Interviewer: The target is a putative nickel-responsive regulator from Methanosarcinales.

Target sequence: MTNELARIGITLPNDLLAHFDEAIINNGHASRSDAIRDALRRYIQYHEWMNDVKGERIGIFEIVYNPVKKGLPAIIEKIIFESNEILLSSMRVHITSDYYMRILVLRGDGEHLVKLAEQLTAQKGVIHVKINTVNFCE

Starting nanobody sequence: EVQLVESGGGLVQPGGSLTLSCAASGFTVSDYYMAWYRQAPGKKRELVAAITDEGIILYMDSVKGRFTISRDNAKNSVYLQMNSLRAEDTAVYYCARGPPNQLKFDSWGQGTLVTVSS

Structure prediction before any mutation:
Amino acid sequence: MTNELARIGITLPNDLLAHFDEAIINNGHASRSDAIRDALRRYIQYHEWMNDVKGERIGIFEIVYNPVKKGLPAIIEKIIFESNEILLSSMRVHITSDYYMRILVLRGDGEHLVKLAEQLTAQKGVIHVKINTVNFCE
Amino acid sequence: EVQLVESGGGLVQPGGSLTLSCAASGFTVSDYYMAWYRQAPGKKRELVAAITDEGIILYMDSVKGRFTISRDNAKNSVYLQMNSLRAEDTAVYYCARGPPNQLKFDSWGQGTLVTVSS
């Protein structure tokens, strides 16, 4: 593989770009290109980790959603109930009337955990899904 | 002592209706997830309907629109109204309780038999 630089063009919402430029200054990046390369490396590392998750894991899910979105609380509960066999614990946190958080602790196959995270992320009205895994040694 | 006692099962013709009752003691039903499960001969126990401590109601797809779960806090009881019954609904029906922070059903009744046949 050559070490040549590639040029790409992207379009961004103006407010996203303004916030990104502020972050560049505040974090000491040398340029937009430098910050974008760093962001791309982090994205690649995350997805390589997600694709390499095999075997039994403890998964910790943080799910933030808007409970006022019609039907969304029932959808979230249904997904959790369908995962009942691998669920170790669940916590409900009412952050505000517009933001609920659900924390799940699961023990299951890593591929199953990744699929569950993707299913939750795909739900309209879900604001945030974060998954961390913990290696479990018996 | 936690107890769950189901009643209301019986023999009914296809298209008929039954109401199952679950009388609970030793705990308050509104503090827990309450569910109806069923098990047909030779099959795994499956969720039919649930009501969460916050009042969110869930149904399996095959019973949605035909079955209604409800809770009576004054009688500390949970009900399953079953309408438009089909032969495939034949099973032993179990009432179950689960704490909301684990969603693991930790207490079960002995079951009530529902038979749907001509």

Designer: All structures here, and all verdicts on whether binding rises, falls or holds, are computed rather than measured.

Interviewer: The first step combines D53R and N101I. What do the original residues do?

Designer: The binder's Asp53, in CDR2, forms a salt bridge with target Arg92, and its Asn101, in CDR3, shares a backbone hydrogen bond with target Ser90. Computed binding drops sharply, and no reliable pose emerges. Arginine facing arginine probably turns attraction into repulsion, though N101I may contribute.

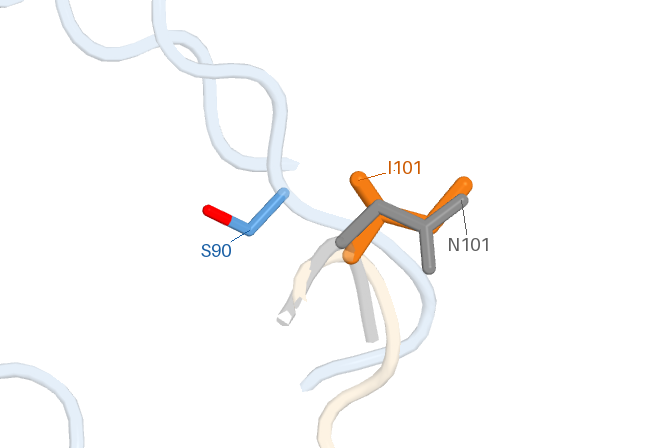
N101I overlaid on the earlier pose near target Ser90, with the old side chain gray, the new one orange and the target blue. Throughout, dashed lines are the polar contacts of just the one model drawn; the text goes by what most predictions agree on, which may be fewer bonds.

Interviewer: What about D53S with L103I?

Designer: Asp53 pairs with target Arg92, while Leu103 in CDR3 rests against target Ile80, Phe81 and Leu87. The variant ranks lower than the start, and its placement is uncertain. Either the missing charge or isoleucine's earlier branching could be responsible.

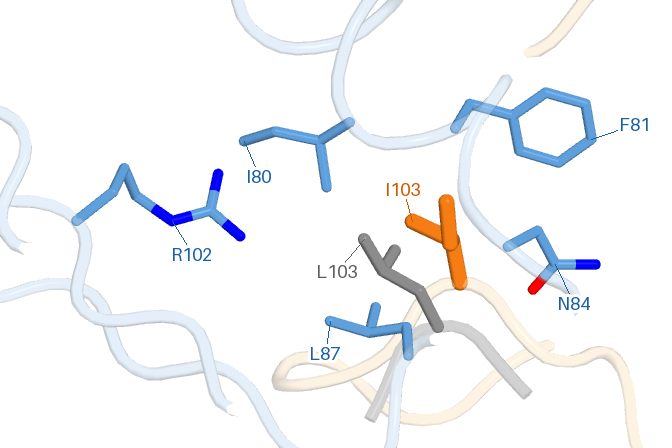
L103I beside target Ile80, Phe81 and Leu87.

Interviewer: And Q102S alone?

Designer: Gln102 in CDR3 only grazes target Leu87, Ser89 and Ser90. The replacement is predicted to be advantageous and is carried forward. Serine itself just brushes target Ser90 and Arg102, but the binder's Tyr33 gains a hydrogen bond to target Arg92 and its Leu47 meets target Asn84, while some other contacts disappear. The smaller residue may let the nanobody settle differently.

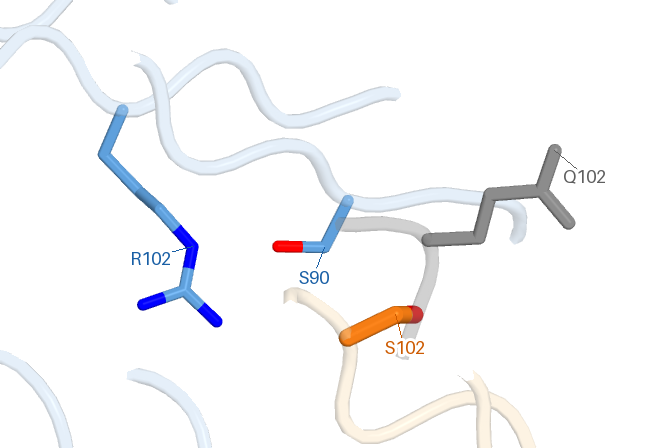
Q102S near target Ser90 and Arg102, with the old binder overlaid on the new pose.

Interviewer: How do I56Q and L58R fare on that background?

Designer: Both CDR2 residues lie along a target helix, Ile56 against Pro73, Ala74 and Glu77, and Leu58 against Glu77, Lys78 and Phe81. The calculation strongly disfavors the pair and gives no dependable pose. Although this helix carries charges, the binder seems to use its hydrocarbon surfaces, which polar replacements would cover poorly.

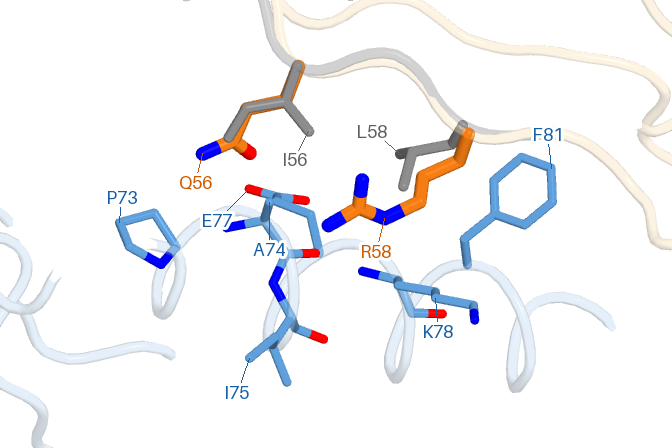
I56Q and L58R overlaid on the earlier pose, near target Pro73, Ala74, Glu77, Lys78 and Phe81.

Interviewer: Suppose I56Q comes with Y59H instead.

Designer: Ile56 covers that same helix patch, and Tyr59 in CDR2 scarcely reaches target Phe81. This version is predicted to bind more weakly. Gln56 keeps target Pro73 and Ala74 but loses Glu77, His59 grazes target Lys78, and the binder's Tyr33 loses its bond to target Arg92. Poorer helix coverage is a plausible cause, although neither replacement is isolated.

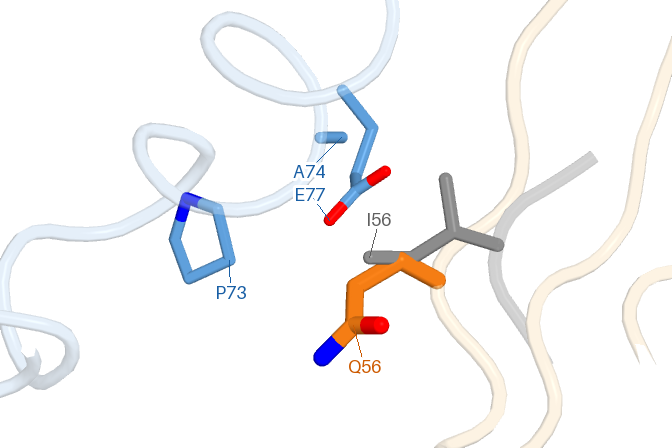
I56Q beside target Pro73, Ala74 and Glu77.

Interviewer: What happens with E54T and N101T?

Designer: In the best design so far, Glu54 in CDR2 and Asn101 both lean on target Arg92, the glutamate also forming a salt bridge. The variant ranks far lower. It has no trustworthy pose to inspect, but changing both neighbors of that arginine may remove packing and charge attraction together.

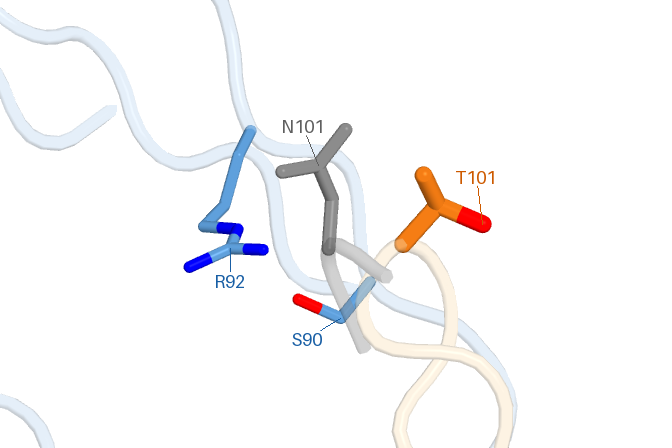
N101T beside target Ser90 and Arg92.

Interviewer: And Y59R with N101E?

Designer: Tyr59 lightly touches target Phe81, and Asn101 lies against target Arg92. Computed binding goes down. Arg59 finds no steady partner, and Glu101 bonds backbone to backbone with target Ser90, making no salt bridge. Despite new CDR3 contacts, the binder's Tyr33 loses its packing on target Glu77 and its bond to Arg92, which may outweigh them.

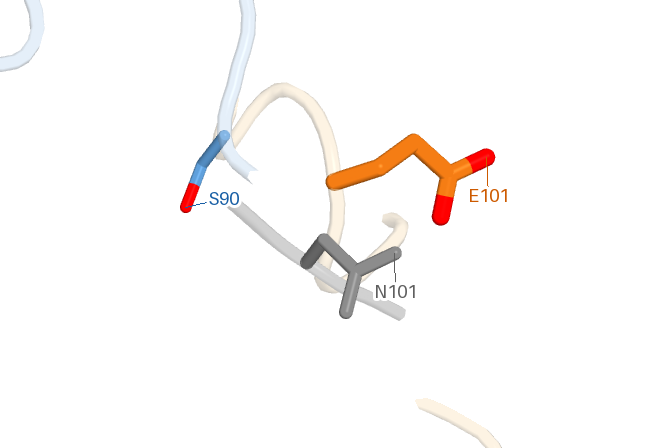
N101E near target Ser90, with the old binder overlaid on the new pose.

Interviewer: The next step pairs Y33P with I56F.

Designer: Tyr33 in CDR1 hydrogen-bonds to target Glu77 and Arg92 and, like Ile56, sits against Glu77. These replacements are predicted to be damaging. Phe56 retains target Pro73, Ala74 and Glu77, whereas Pro33 makes no lasting contact. That points toward the loss of tyrosine's ring and hydroxyl, without clearing the phenylalanine.

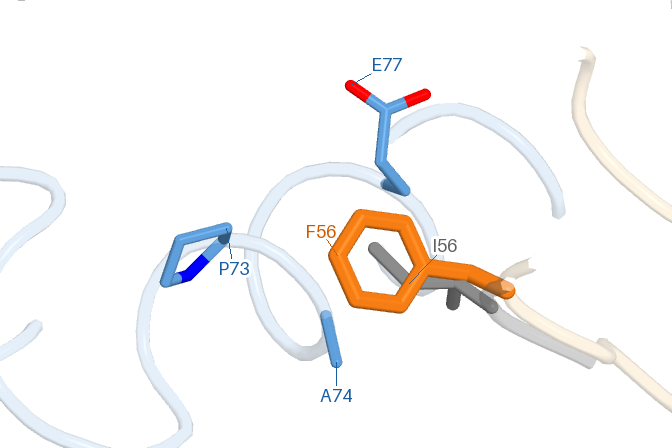
I56F beside target Pro73, Ala74 and Glu77.

Interviewer: What do Y59I and L103T do?

Designer: Tyr59 is at the fringe of target Phe81, while Leu103 presses on both Ile80 and Phe81. The design ranks lower. Ile59 has no stable contact, and Thr103 trades those target residues for Leu87 and a hydrogen bond to Asn84. A small polar side chain probably leaves the hydrophobic patch poorly covered.

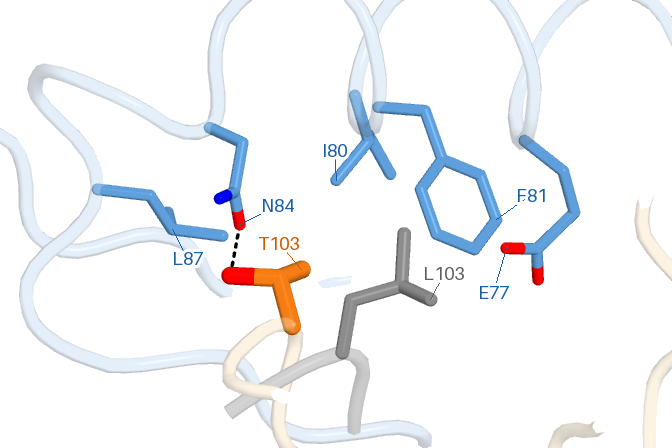
L103T among target Ile80, Phe81, Asn84 and Leu87.

Interviewer: How about N101H with K104V?

Designer: Asn101 rests on target Arg92. Lys104, also in CDR3, bonds to the backbone of target Leu87 and lies against Leu88. Computed binding goes up, making this the best design so far. His101 adds a hydrogen bond to the packing on target Arg92, Val104 covers target Leu87, Leu88 and Ser89, and framework Lys44 gains a salt bridge with target Glu85. Valine plausibly suits those leucines, but the credit cannot be divided.

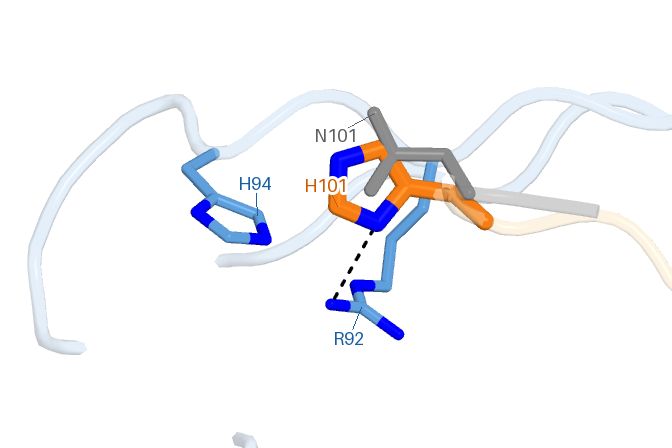
N101H beside target Arg92 and His94.

Interviewer: What comes of I56L and L58I?

Designer: Ile56 and Leu58 together span the target helix from Pro73 to Phe81. Exchanging them is predicted to weaken binding greatly. Ile58 keeps the same partners, but Leu56 no longer packs against target Glu77, and neither do the binder's Tyr33 and Thr52. Since leucine and isoleucine are isomers, shape appears to matter here beyond hydrophobicity.

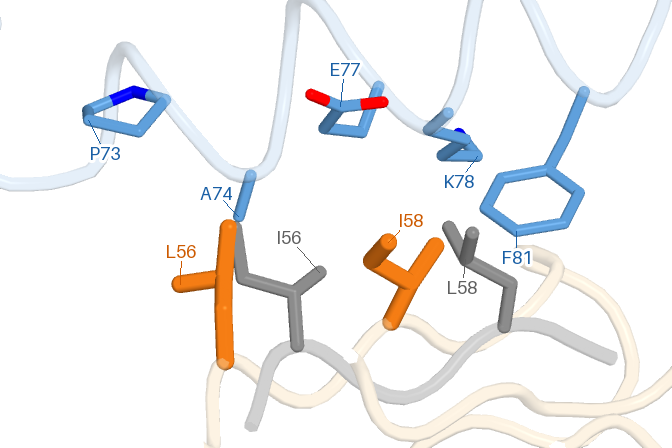
I56L and L58I along target Pro73, Ala74, Glu77, Lys78 and Phe81.

Interviewer: And Y59F together with L103H?

Designer: Tyr59 skims target Phe81, and Leu103 covers target Ile80 and Phe81. The calculation disfavors this step. Phe59 stays marginal, while His103 touches target Ile80 and Leu87 but leaves Phe81. The binder's Tyr33 also loses its hydrogen bonds to target Glu77 and Arg92. A polar ring may fit this patch badly and unsettle its surroundings.

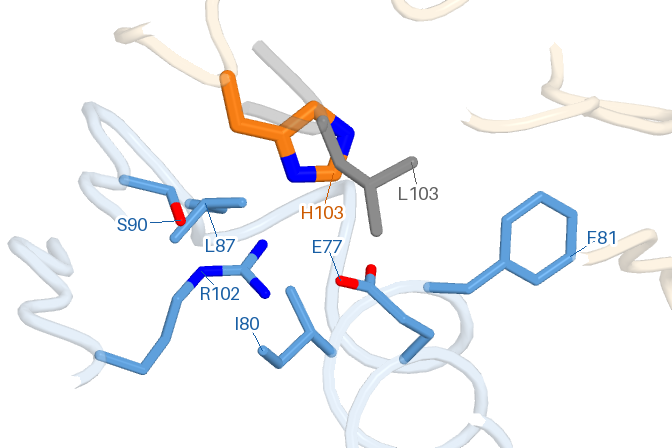
L103H near target Glu77, Ile80, Phe81 and Leu87.

Interviewer: What about H101G and L103F?

Designer: His101 bonds to and rests on target Arg92, and Leu103 sits on target Ile80 and Phe81. This variant is predicted to bind more tightly, so both replacements stay. Gly101 makes backbone hydrogen bonds to target Ser90 and Arg102, and Phe103 keeps leucine's partners. The larger nonpolar ring may fill the patch better while glycine lets the loop approach the target strand, though their effects are not separated.

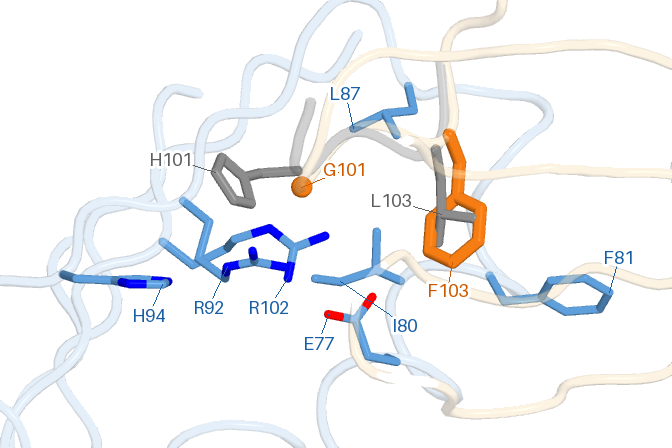
H101G and L103F near target Ile80, Phe81, Arg92 and Arg102.

Interviewer: How does A50I with D53F compare?

Designer: Ala50 in CDR2 touches target Phe81, and Asp53 still pairs with target Arg92. Computed binding falls steeply, leaving no credible pose. Isoleucine may crowd a space suited to alanine, and phenylalanine cannot supply the salt bridge.

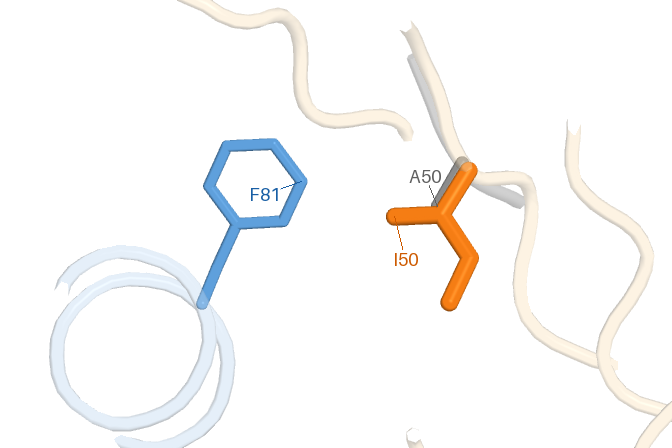
A50I beside target Phe81.

Interviewer: And Y33Q with I56R?

Designer: Tyr33 links target Glu77 and Arg92, while Ile56 lies over target Pro73, Ala74 and Glu77. The pair is predicted to be severely damaging, and the binder cannot be placed with confidence. Flexible polar side chains probably cannot reproduce the packing of a ring and a branched hydrocarbon.

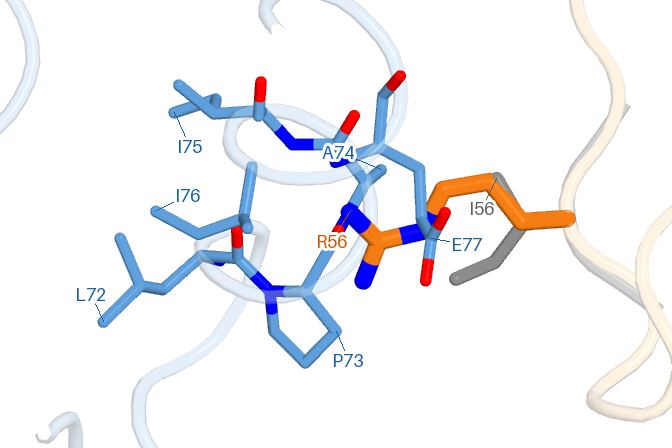
I56R overlaid on the earlier pose, near target Pro73, Ala74 and Glu77.

Interviewer: What happens with Y59M and F103Y?

Designer: Tyr59 hardly meets target Phe81, whereas Phe103 sits against both Ile80 and Phe81. The replacements are predicted to be tolerated, ranking about level, and are not carried forward. Met59 remains peripheral. Tyr103 keeps the ring's contacts and adds target Leu87 and a hydrogen bond to Glu77, but the binder's Val104 loses target Leu87 and Leu88. Gains and losses may cancel.

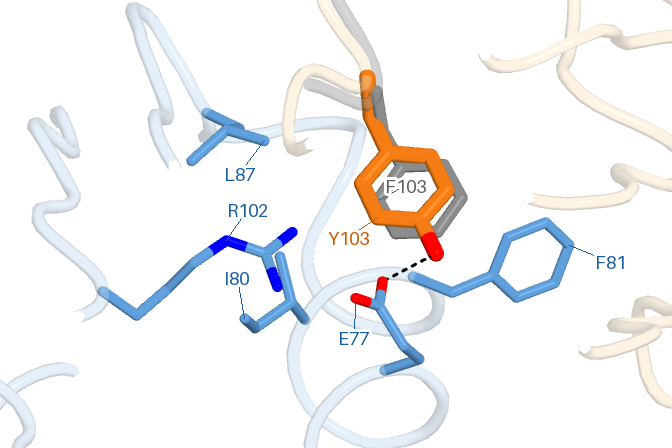
F103Y among target Glu77, Ile80, Phe81 and Leu87.

Interviewer: Which design ranks highest overall?

Designer: The one carrying N101G, Q102S, L103F and K104V relative to the start, all in CDR3. It ranks far above the starting design, and its interface is predicted with confidence.

Its sequence: EVQLVESGGGLVQPGGSLTLSCAASGFTVSDYYMAWYRQAPGKKRELVAAITDEGIILYMDSVKGRFTISRDNAKNSVYLQMNSLRAEDTAVYYCARGPPGSFVFDSWGQGTLVTVSS

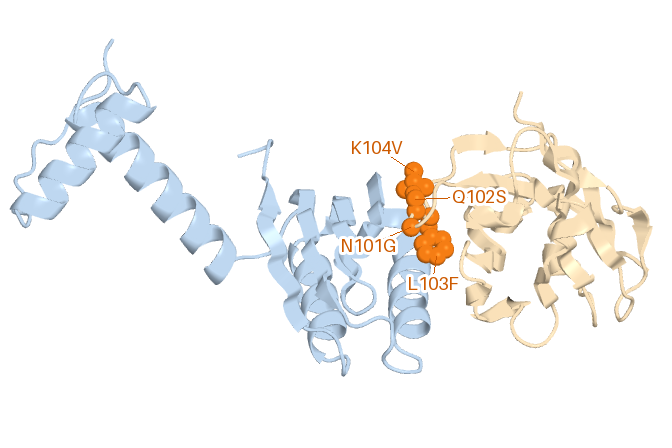
The whole final complex, with the target pale blue, the binder pale orange and side chains that differ from the start as orange spheres.

Interviewer: What does this target want from a binder?

Designer: The predictions favor closely fitted nonpolar coverage of the target helix from Pro73 to Phe81. On the binder, that means Ile56, Leu58, a small Ala50 and a large ring at 103, where phenylalanine and tyrosine appear comparable. They also favor Tyr33 bonding to target Glu77 and Arg92, and a negative Asp53 facing that arginine. In CDR3, they prefer small residues at 101 and 102, with valine at 104 against target Leu87 to Ser89.

The calculation disfavors variants that remove the binder's acids at 53 or 54, replace Tyr33, enlarge Ala50, put polar or differently branched residues at 56 and 58, or place isoleucine, threonine or histidine at 103. Most replacements come in pairs, so these preferences are inferences, and only Q102S is judged alone.